Designing a minibinder against holo-[acyl-carrier-protein] synthase

The target, holo-[acyl-carrier-protein] synthase from Desulfurobacteriaceae: MLLSCGVDIVSIKRVEKLLERYGDRFIKKVFPEGIEYCYQKRKGELAGCIAARFALKEAIIKALSGIEKKVTLSEIVIIGGGKNLEVKLKNHKEIQLIYSISHEKDYAVAMVNVIKLK

The starting binder, 64 residues long: DLVELMREYLETGSSDVHLAIIDYILARPKDEAEDALEEARIAFAGDNSVAGQIIYENAKRFIQ

Predicted structure:
Amino acid sequence: MLLSCGVDIVSIKRVEKLLERYGDRFIKKVFPEGIEYCYQKRKGELAGCIAARFALKEAIIKALSGIEKKVTLSEIVIIGGGKNLEVKLKNHKEIQLIYSISHEKDYAVAMVNVIKLK
Amino acid sequence: DLVELMREYLETGSSDVHLAIIDYILARPKDEAEDALEEARIAFAGDNSVAGQIIYENAKRFIQ
């Protein structure tokens, strides 16, 4: 059963500025699970990869807020990437997420559908 | 002003505003960020919305 959806768009330049200013402090606070997949990409693509993951976390936060469930950035665990992208929630195990991310030169976008499991 | 940023995020859901909140917290010594967050908590004391709680909890995690 579809409970809600969320969409988010993130400026890659905005994320790049935070990465330049704070480096690992920013990454560890937003992505305590790590961003290993993003480090494997070409260096010029790092900020876009990170921005897409941030957009995905934001889309999930918005979608769950719409059904009155709270989740923080650190409670959303993003693992892998590309075809093997996987999202796990530390809480709300009754929920399945169906999601997709993409980015171009300037923006990253994410969408998510929230589906109830039995 | 952290309160103003959090209010704007509640209204718009903007990722750029959320990133500005993160920037605000990371740019300051821990004690100043804690004081600003406590002021924001007091300002939202009457707001029982799930969205308000999410914003507060996310901001709080950036101090620790």

The binder's second helix lies on a hydrophobic patch formed by target Leu18, Phe26 and Phe54, bordered by Arg14, Arg21 and Tyr22 and by the acidic Asp8 and Glu58. Its fourth helix follows the target from Ile61 through a loop to Ser74. Below, mutated residues belong to the binder and the residues they touch belong to the target. All structures are computed, and each change in binding is a model's assessment of the interface rather than a measurement.

What happens in the first trial, Tyr9 to Phe with Asn58 to Ser? Tyr9 hydrogen-bonds to Glu58, while Asn58 rests against Thr72 and Leu73 and bonds to the Leu73 backbone. Predicted binding is reduced. Both bonds disappear, probably because Phe lacks the hydroxyl and Ser is too short.

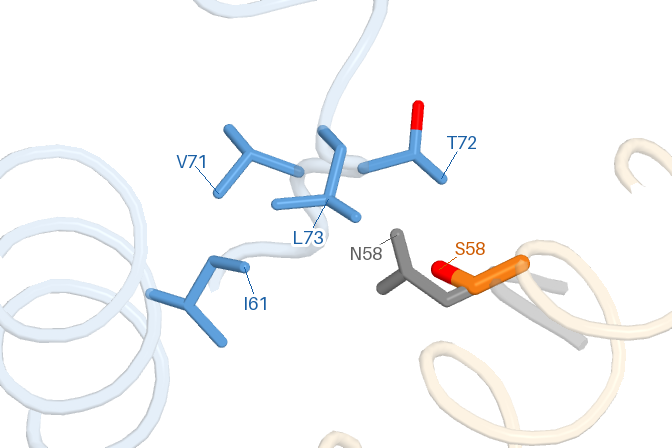
Asn58 to Ser, with the old side chain gray, the new one orange, and target residues including Thr72 and Leu73 blue. Here and below, any dashes link polar atoms that lie close in one sampled model; some don't hold up in repeat predictions, and the text doesn't count them.

How does the starting design respond to Val50 to Asn with Ile63 to Asp? Val50 touches Ser65, Glu68 and Lys70; Ile63 grazes Lys29. Predicted binding is essentially unchanged. Asp63 stays peripheral, Asn50 finds no lasting partner and binder Phe62 loses its packing, suggesting these contacts are dispensable.

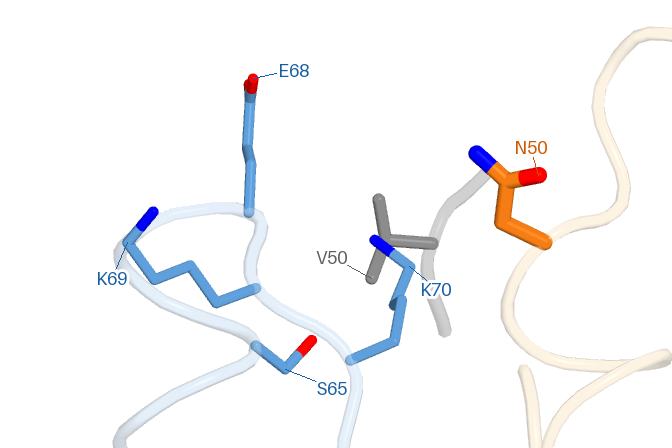
Val50 to Asn, near target Ser65, Glu68 and Lys70.

What about Leu26 to Asp with Glu57 to Leu? Leu26 lies against Tyr22, Arg25 and Phe26, whereas Glu57 only brushes Thr72. The modelled interface deteriorates sharply, and the binder cannot be placed reliably. Burying a charge against aromatic rings is a plausible cause.

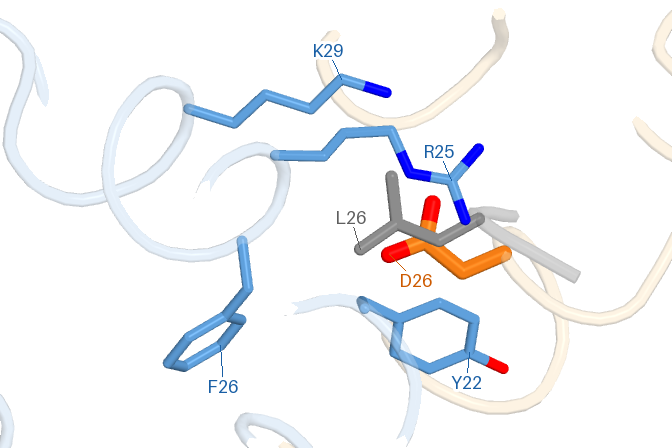
Leu26 to Asp, near target Tyr22, Arg25 and Phe26.

Does Glu57 to Asp with Arg61 to Phe matter? Glu57 skims Thr72, and Arg61 hydrogen-bonds to Ser74. The pair is expected to make little difference. Asp57 forms a salt bridge with Lys70 and Phe61 leans on Lys29 and Ser74, perhaps offsetting the lost bond.

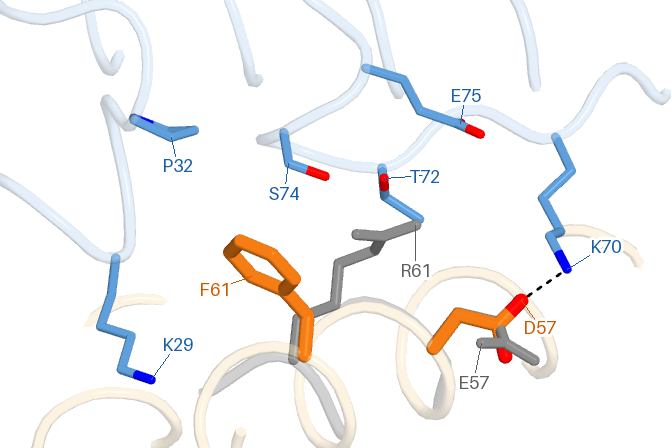
Glu57 to Asp and Arg61 to Phe, near target Lys29, Lys70 and Ser74.

What follows from Gly13 to Gln with Glu57 to His? Gly13, in a loop, sits just within reach of Asp8 and Lys62, as Glu57 does of Thr72. Predicted binding stays about level. Gln13 meets Lys62, apparently to little effect, and His57 remains marginal.

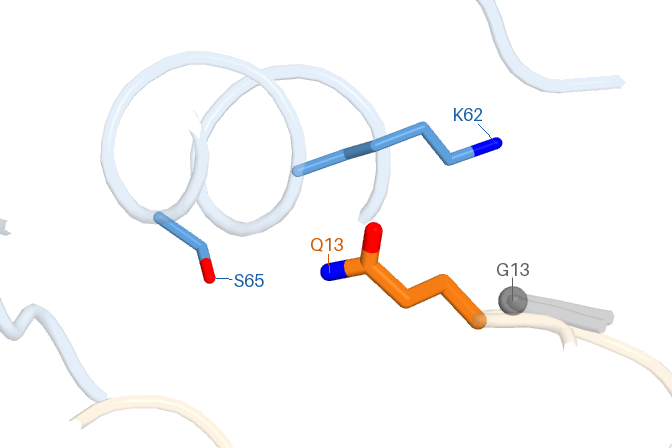
Gly13 to Gln, near target Lys62 and Ser65.

How do Leu19 to Trp and Leu26 to Gln fare? Leu19 nestles among Arg14, Leu18, Phe26 and Phe54, and Leu26 covers Tyr22, Arg25 and Phe26. This is expected to be a much weaker binder, with no dependable placement. Trp may crowd the patch, while Gln may be too polar for it.

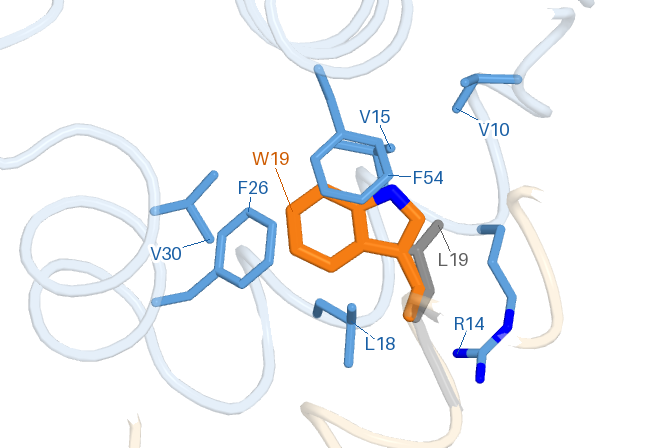
Leu19 to Trp, overlaid on the earlier pose, near target Leu18, Phe26 and Phe54.

What comes of Ala27 to Gly with Asn58 to Leu? Ala27 grazes Tyr22, and Asn58 bonds to the Leu73 backbone. The mutations are expected to hurt. Gly27 gains a backbone hydrogen bond with Tyr22, but Leu58 merely touches Leu73. Losing the polar anchor may be responsible, and glycine may also loosen the helix.

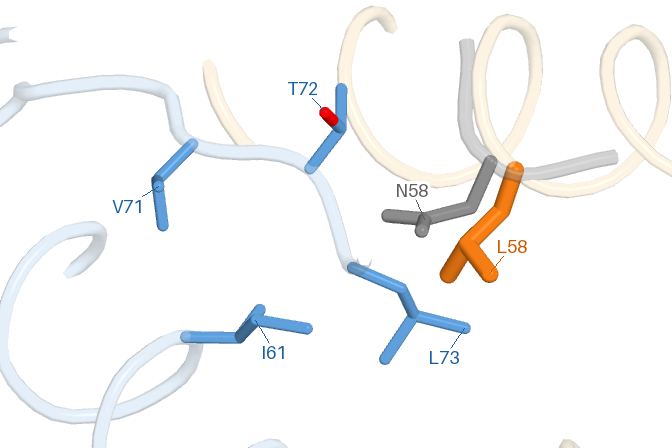
Asn58 to Leu, near target Thr72 and Leu73.

And Ser15 to His with Arg61 to His? The original residues hydrogen-bond to Asp8 and Ser74, respectively. The modelled interface deteriorates. His15 spreads over Asp8, Ile9 and Val10 and bonds to the Ile9 backbone, while His61 scarcely reaches the target. The new contacts apparently cannot replace the old bonds.

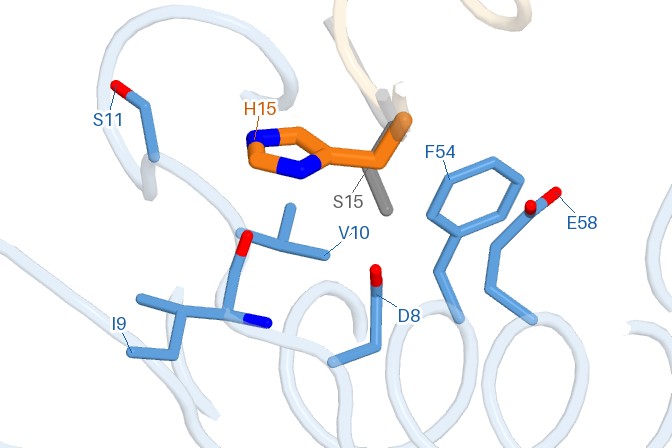
Ser15 to His, near target Asp8, Ile9 and Val10.

What is the effect of Asp23 to Leu with Val50 to Asp? Asp23 touches Leu18, pairs with Arg21 and hydrogen-bonds to Tyr22; Val50 meets Ser65, Glu68 and Lys70. Predicted binding falls steeply, leaving the binder's position uncertain. Leu cannot keep the salt bridge, and Asp50 may repel Glu68.

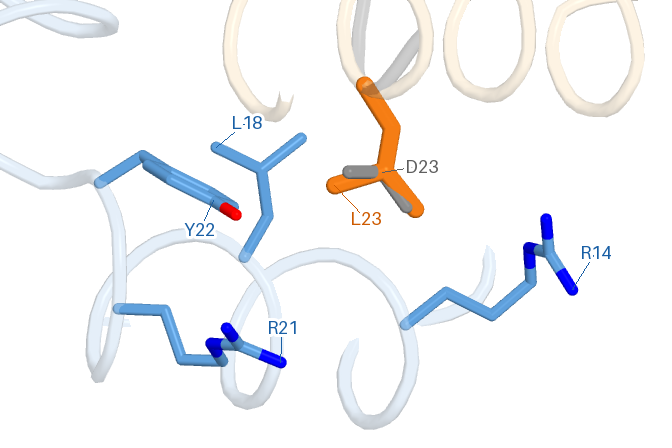
Asp23 to Leu, near target Arg21 and Tyr22.

Where do Ile54 to Val and Asn58 to Asp lead? Ile54 contacts Ile61 and Lys70, and Asn58 holds Thr72 and Leu73. Predicted binding is greatly improved, and both mutations carry forward in the best design so far. Val54 keeps only Ile61, Asp58 retains the packing and backbone bond, and binder Ser15 and His18 settle against Phe54. A negative charge may suit this lysine-bearing loop, but neither mutation can be credited alone.

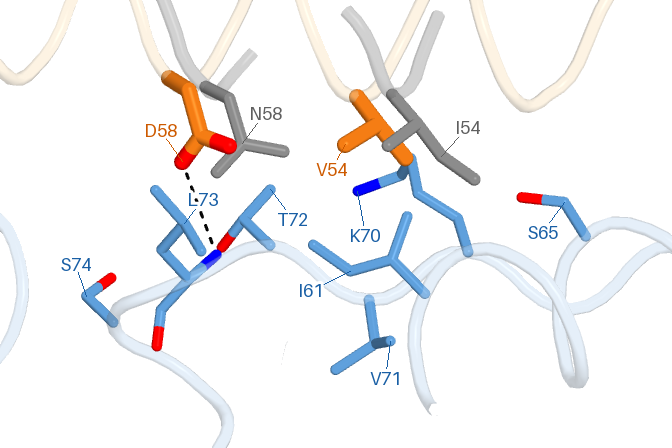
Ile54 to Val and Asn58 to Asp, near target Ile61, Lys70, Thr72 and Leu73.

On this new background, what do Glu57 to Leu and Arg61 to Lys do? Glu57 now pairs with Lys70, and Arg61 contacts Lys29 and Ser74. Predicted binding hardly moves. Leu57 loses its salt bridge, but Lys61 forms one with Glu75 and bonds to Thr72 and Ser74, possibly compensating. Tolerance of Leu57 here points toward Asp26 as the third trial's problem.

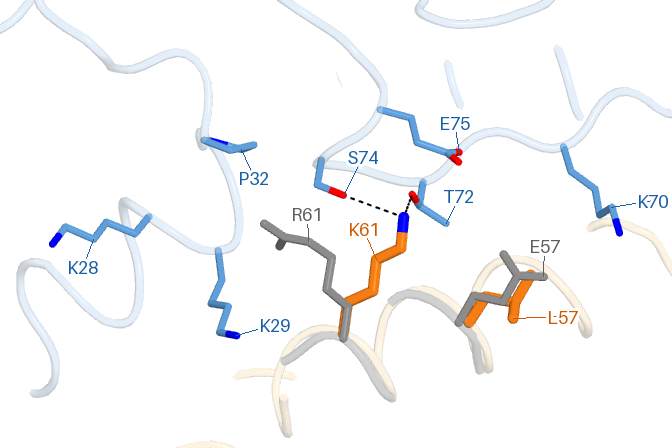
Glu57 to Leu and Arg61 to Lys, near target Lys70, Ser74 and Glu75.

What about Leu19 to Glu with Ala51 to Arg? Leu19 occupies the hydrophobic patch, and Ala51 brushes Ser65. The pair is expected to hurt badly, and no reliable arrangement emerges. A carboxylate against Phe26 and Phe54 is probably costly, though the bulky Arg51 could contribute.

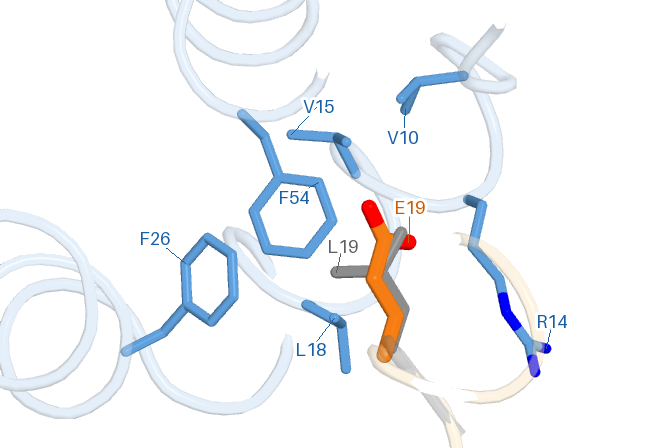
Leu19 to Glu, overlaid on the earlier pose, near target Leu18, Phe26 and Phe54.

How do Gly13 to Trp and Gln53 to Glu compare with the best design so far? Gly13 lightly touches Asp8, Glu58 and Lys62; Gln53 rests on Lys70. The modelled interface is about as good. Trp13 covers Ile61, Lys62 and Ser65, and Glu53 keeps Lys70, but binder Glu57 loses its salt bridge. Gains and losses may cancel.

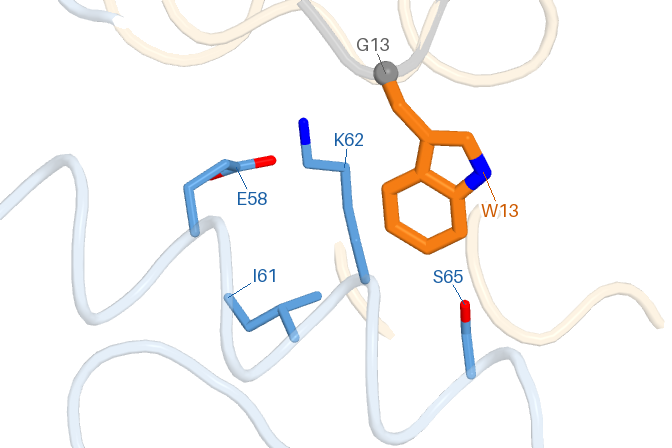
Gly13 to Trp, near target Ile61, Lys62 and Ser65.

Does Asp16 to Glu with Val50 to Lys shift the balance? Asp16 forms a salt bridge with Arg14, and Val50 still meets Ser65, Glu68 and Lys70. Expected binding is much the same. Glu16 preserves the bridge while Lys50 has no stable contact, again suggesting that Val50's packing is optional.

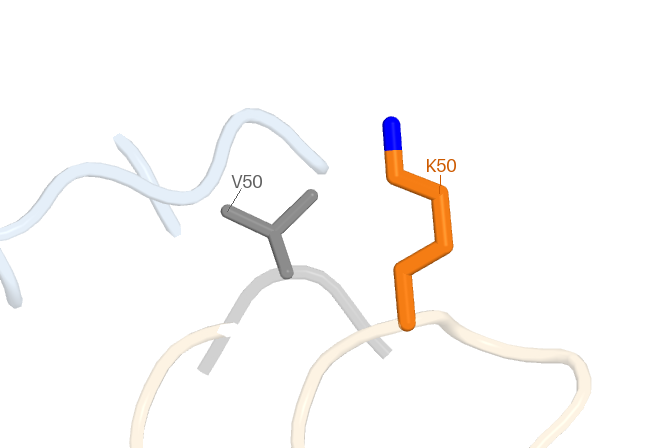
Val50 to Lys, with the old binder overlaid on the new pose and no target residue close enough to draw.

What results from Val54 to Gln with Phe62 to Leu? Val54 touches Ile61, and Phe62 lies against Lys29, Val30 and Leu73. The modelled interface improves, making this the best design so far. Gln54 touches Ile61 and Lys70 and hydrogen-bonds to the Val71 backbone; Leu62 keeps Lys29, and binder Ile22 picks up Val30. Satisfying another backbone group in the target loop may explain the gain, although neither mutation is tested alone.

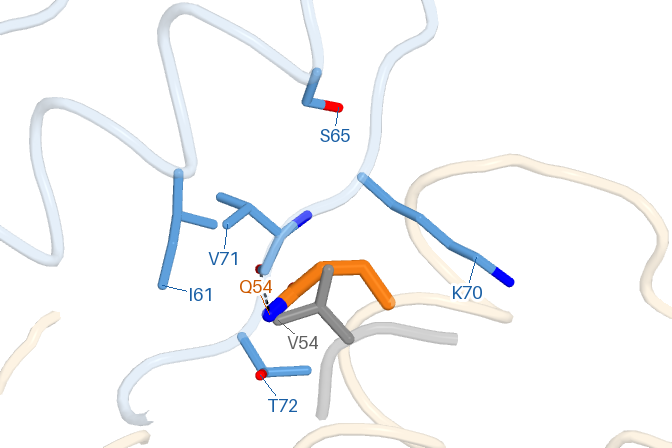
Val54 to Gln, near target Ile61, Lys70 and Val71.

With those retained, what do Ile22 to Val and Asp23 to Pro bring? Ile22 contacts Phe26, Val30 and Phe54, while Asp23 now bridges Arg14 and Arg21 and bonds to Tyr22. Predicted binding is greatly reduced. Val22 touches only Leu18 and Phe26, and Pro23 keeps its packing but no polar bonds. These losses probably matter, and proline may also distort the helix.

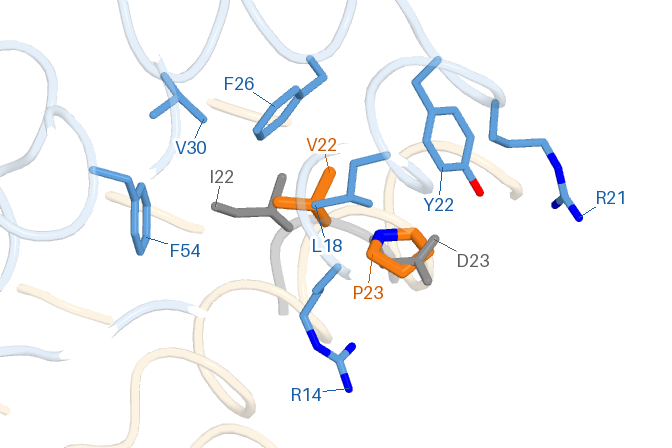
Ile22 to Val and Asp23 to Pro, near target Arg14, Arg21, Tyr22 and Phe26.

How does Val50 to Tyr with Arg61 to His turn out? Val50 now spans Glu68, Lys69 and Lys70; Arg61 touches Thr72 and pairs with Glu75. The variant is expected to be a weaker binder. Tyr50 keeps only Glu68, and His61 trades the salt bridge for a hydrogen bond to Ser74. Either a poorly fitting ring at 50 or the shorter reach at 61 could be responsible.

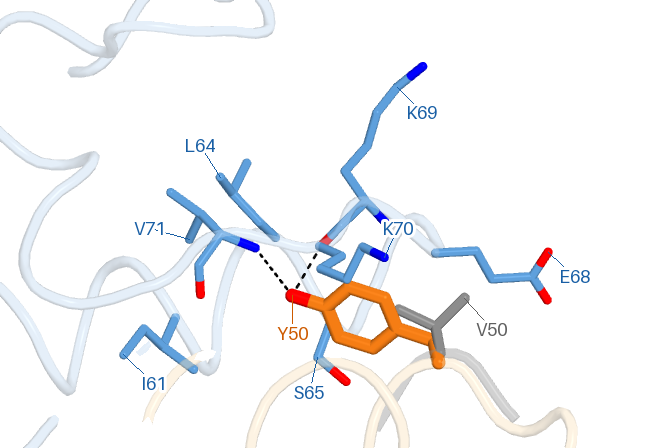
Val50 to Tyr, near target Glu68, Lys69 and Lys70.

What if Val50 to Tyr comes with Ser15 to Met instead? Val50 lies along Glu68 to Lys70, and Ser15 bonds to Asp8. The modelled interface deteriorates severely. Tyr50 touches Glu68 and Lys70, while Met15 presses against Asp8, Glu58 and Lys62 without a hydrogen bond. Binder Tyr9 and Gly13 lose their bonds to Glu58 and Lys62, suggesting that Met crowds this polar corner, though Tyr50 may share the blame.

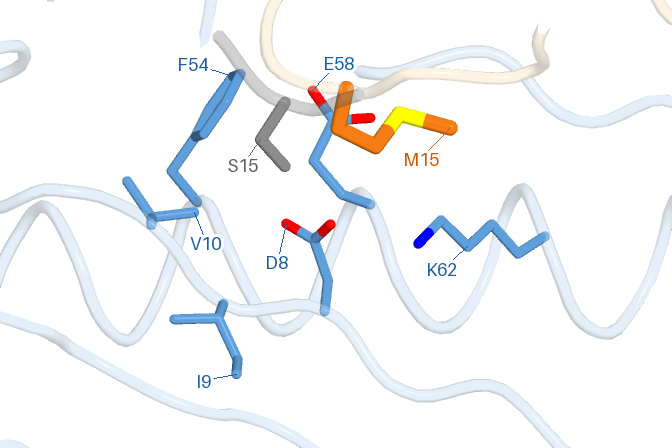
Ser15 to Met, near target Asp8, Glu58 and Lys62.

The best design overall carries Ile54 to Gln, Asn58 to Asp and Phe62 to Leu. Its interface is confidently modelled, and its predicted binding is far better than the starting design's.

Its sequence: DLVELMREYLETGSSDVHLAIIDYILARPKDEAEDALEEARIAFAGDNSVAGQQIYEDAKRLIQ

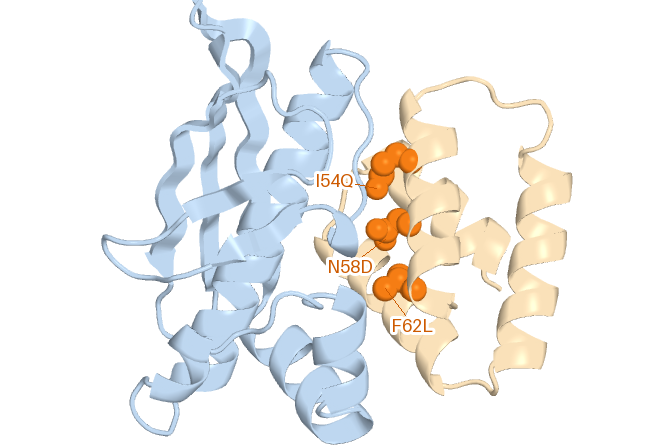
The final complex, with the target pale blue, the binder pale orange and the side chains that differ from the start as orange spheres.

The predictions favor a binder with aliphatic Leu19, Ile22 and Leu26 over the patch around target Phe26. Beside them, binder Asp23 answers target Arg14, Arg21 and Tyr22, while a small Ser15 and the Tyr9 hydroxyl bond to target Asp8 and Glu58. Along the target loop, they favor polar side chains that reach the backbone: Gln54 for Val71 and Asp58 for Leu73. Binder positions 13, 50, 57 and 61 are more permissive, although every variant with Tyr50 or His61 has reduced predicted binding.

Because the mutations come in pairs, individual preferences remain inferences. The predictions argue against charge or extra bulk at 19, polar residues at 26, Leu or Pro at 23, large side chains at 15, and anything at 58 that gives up the backbone hydrogen bond.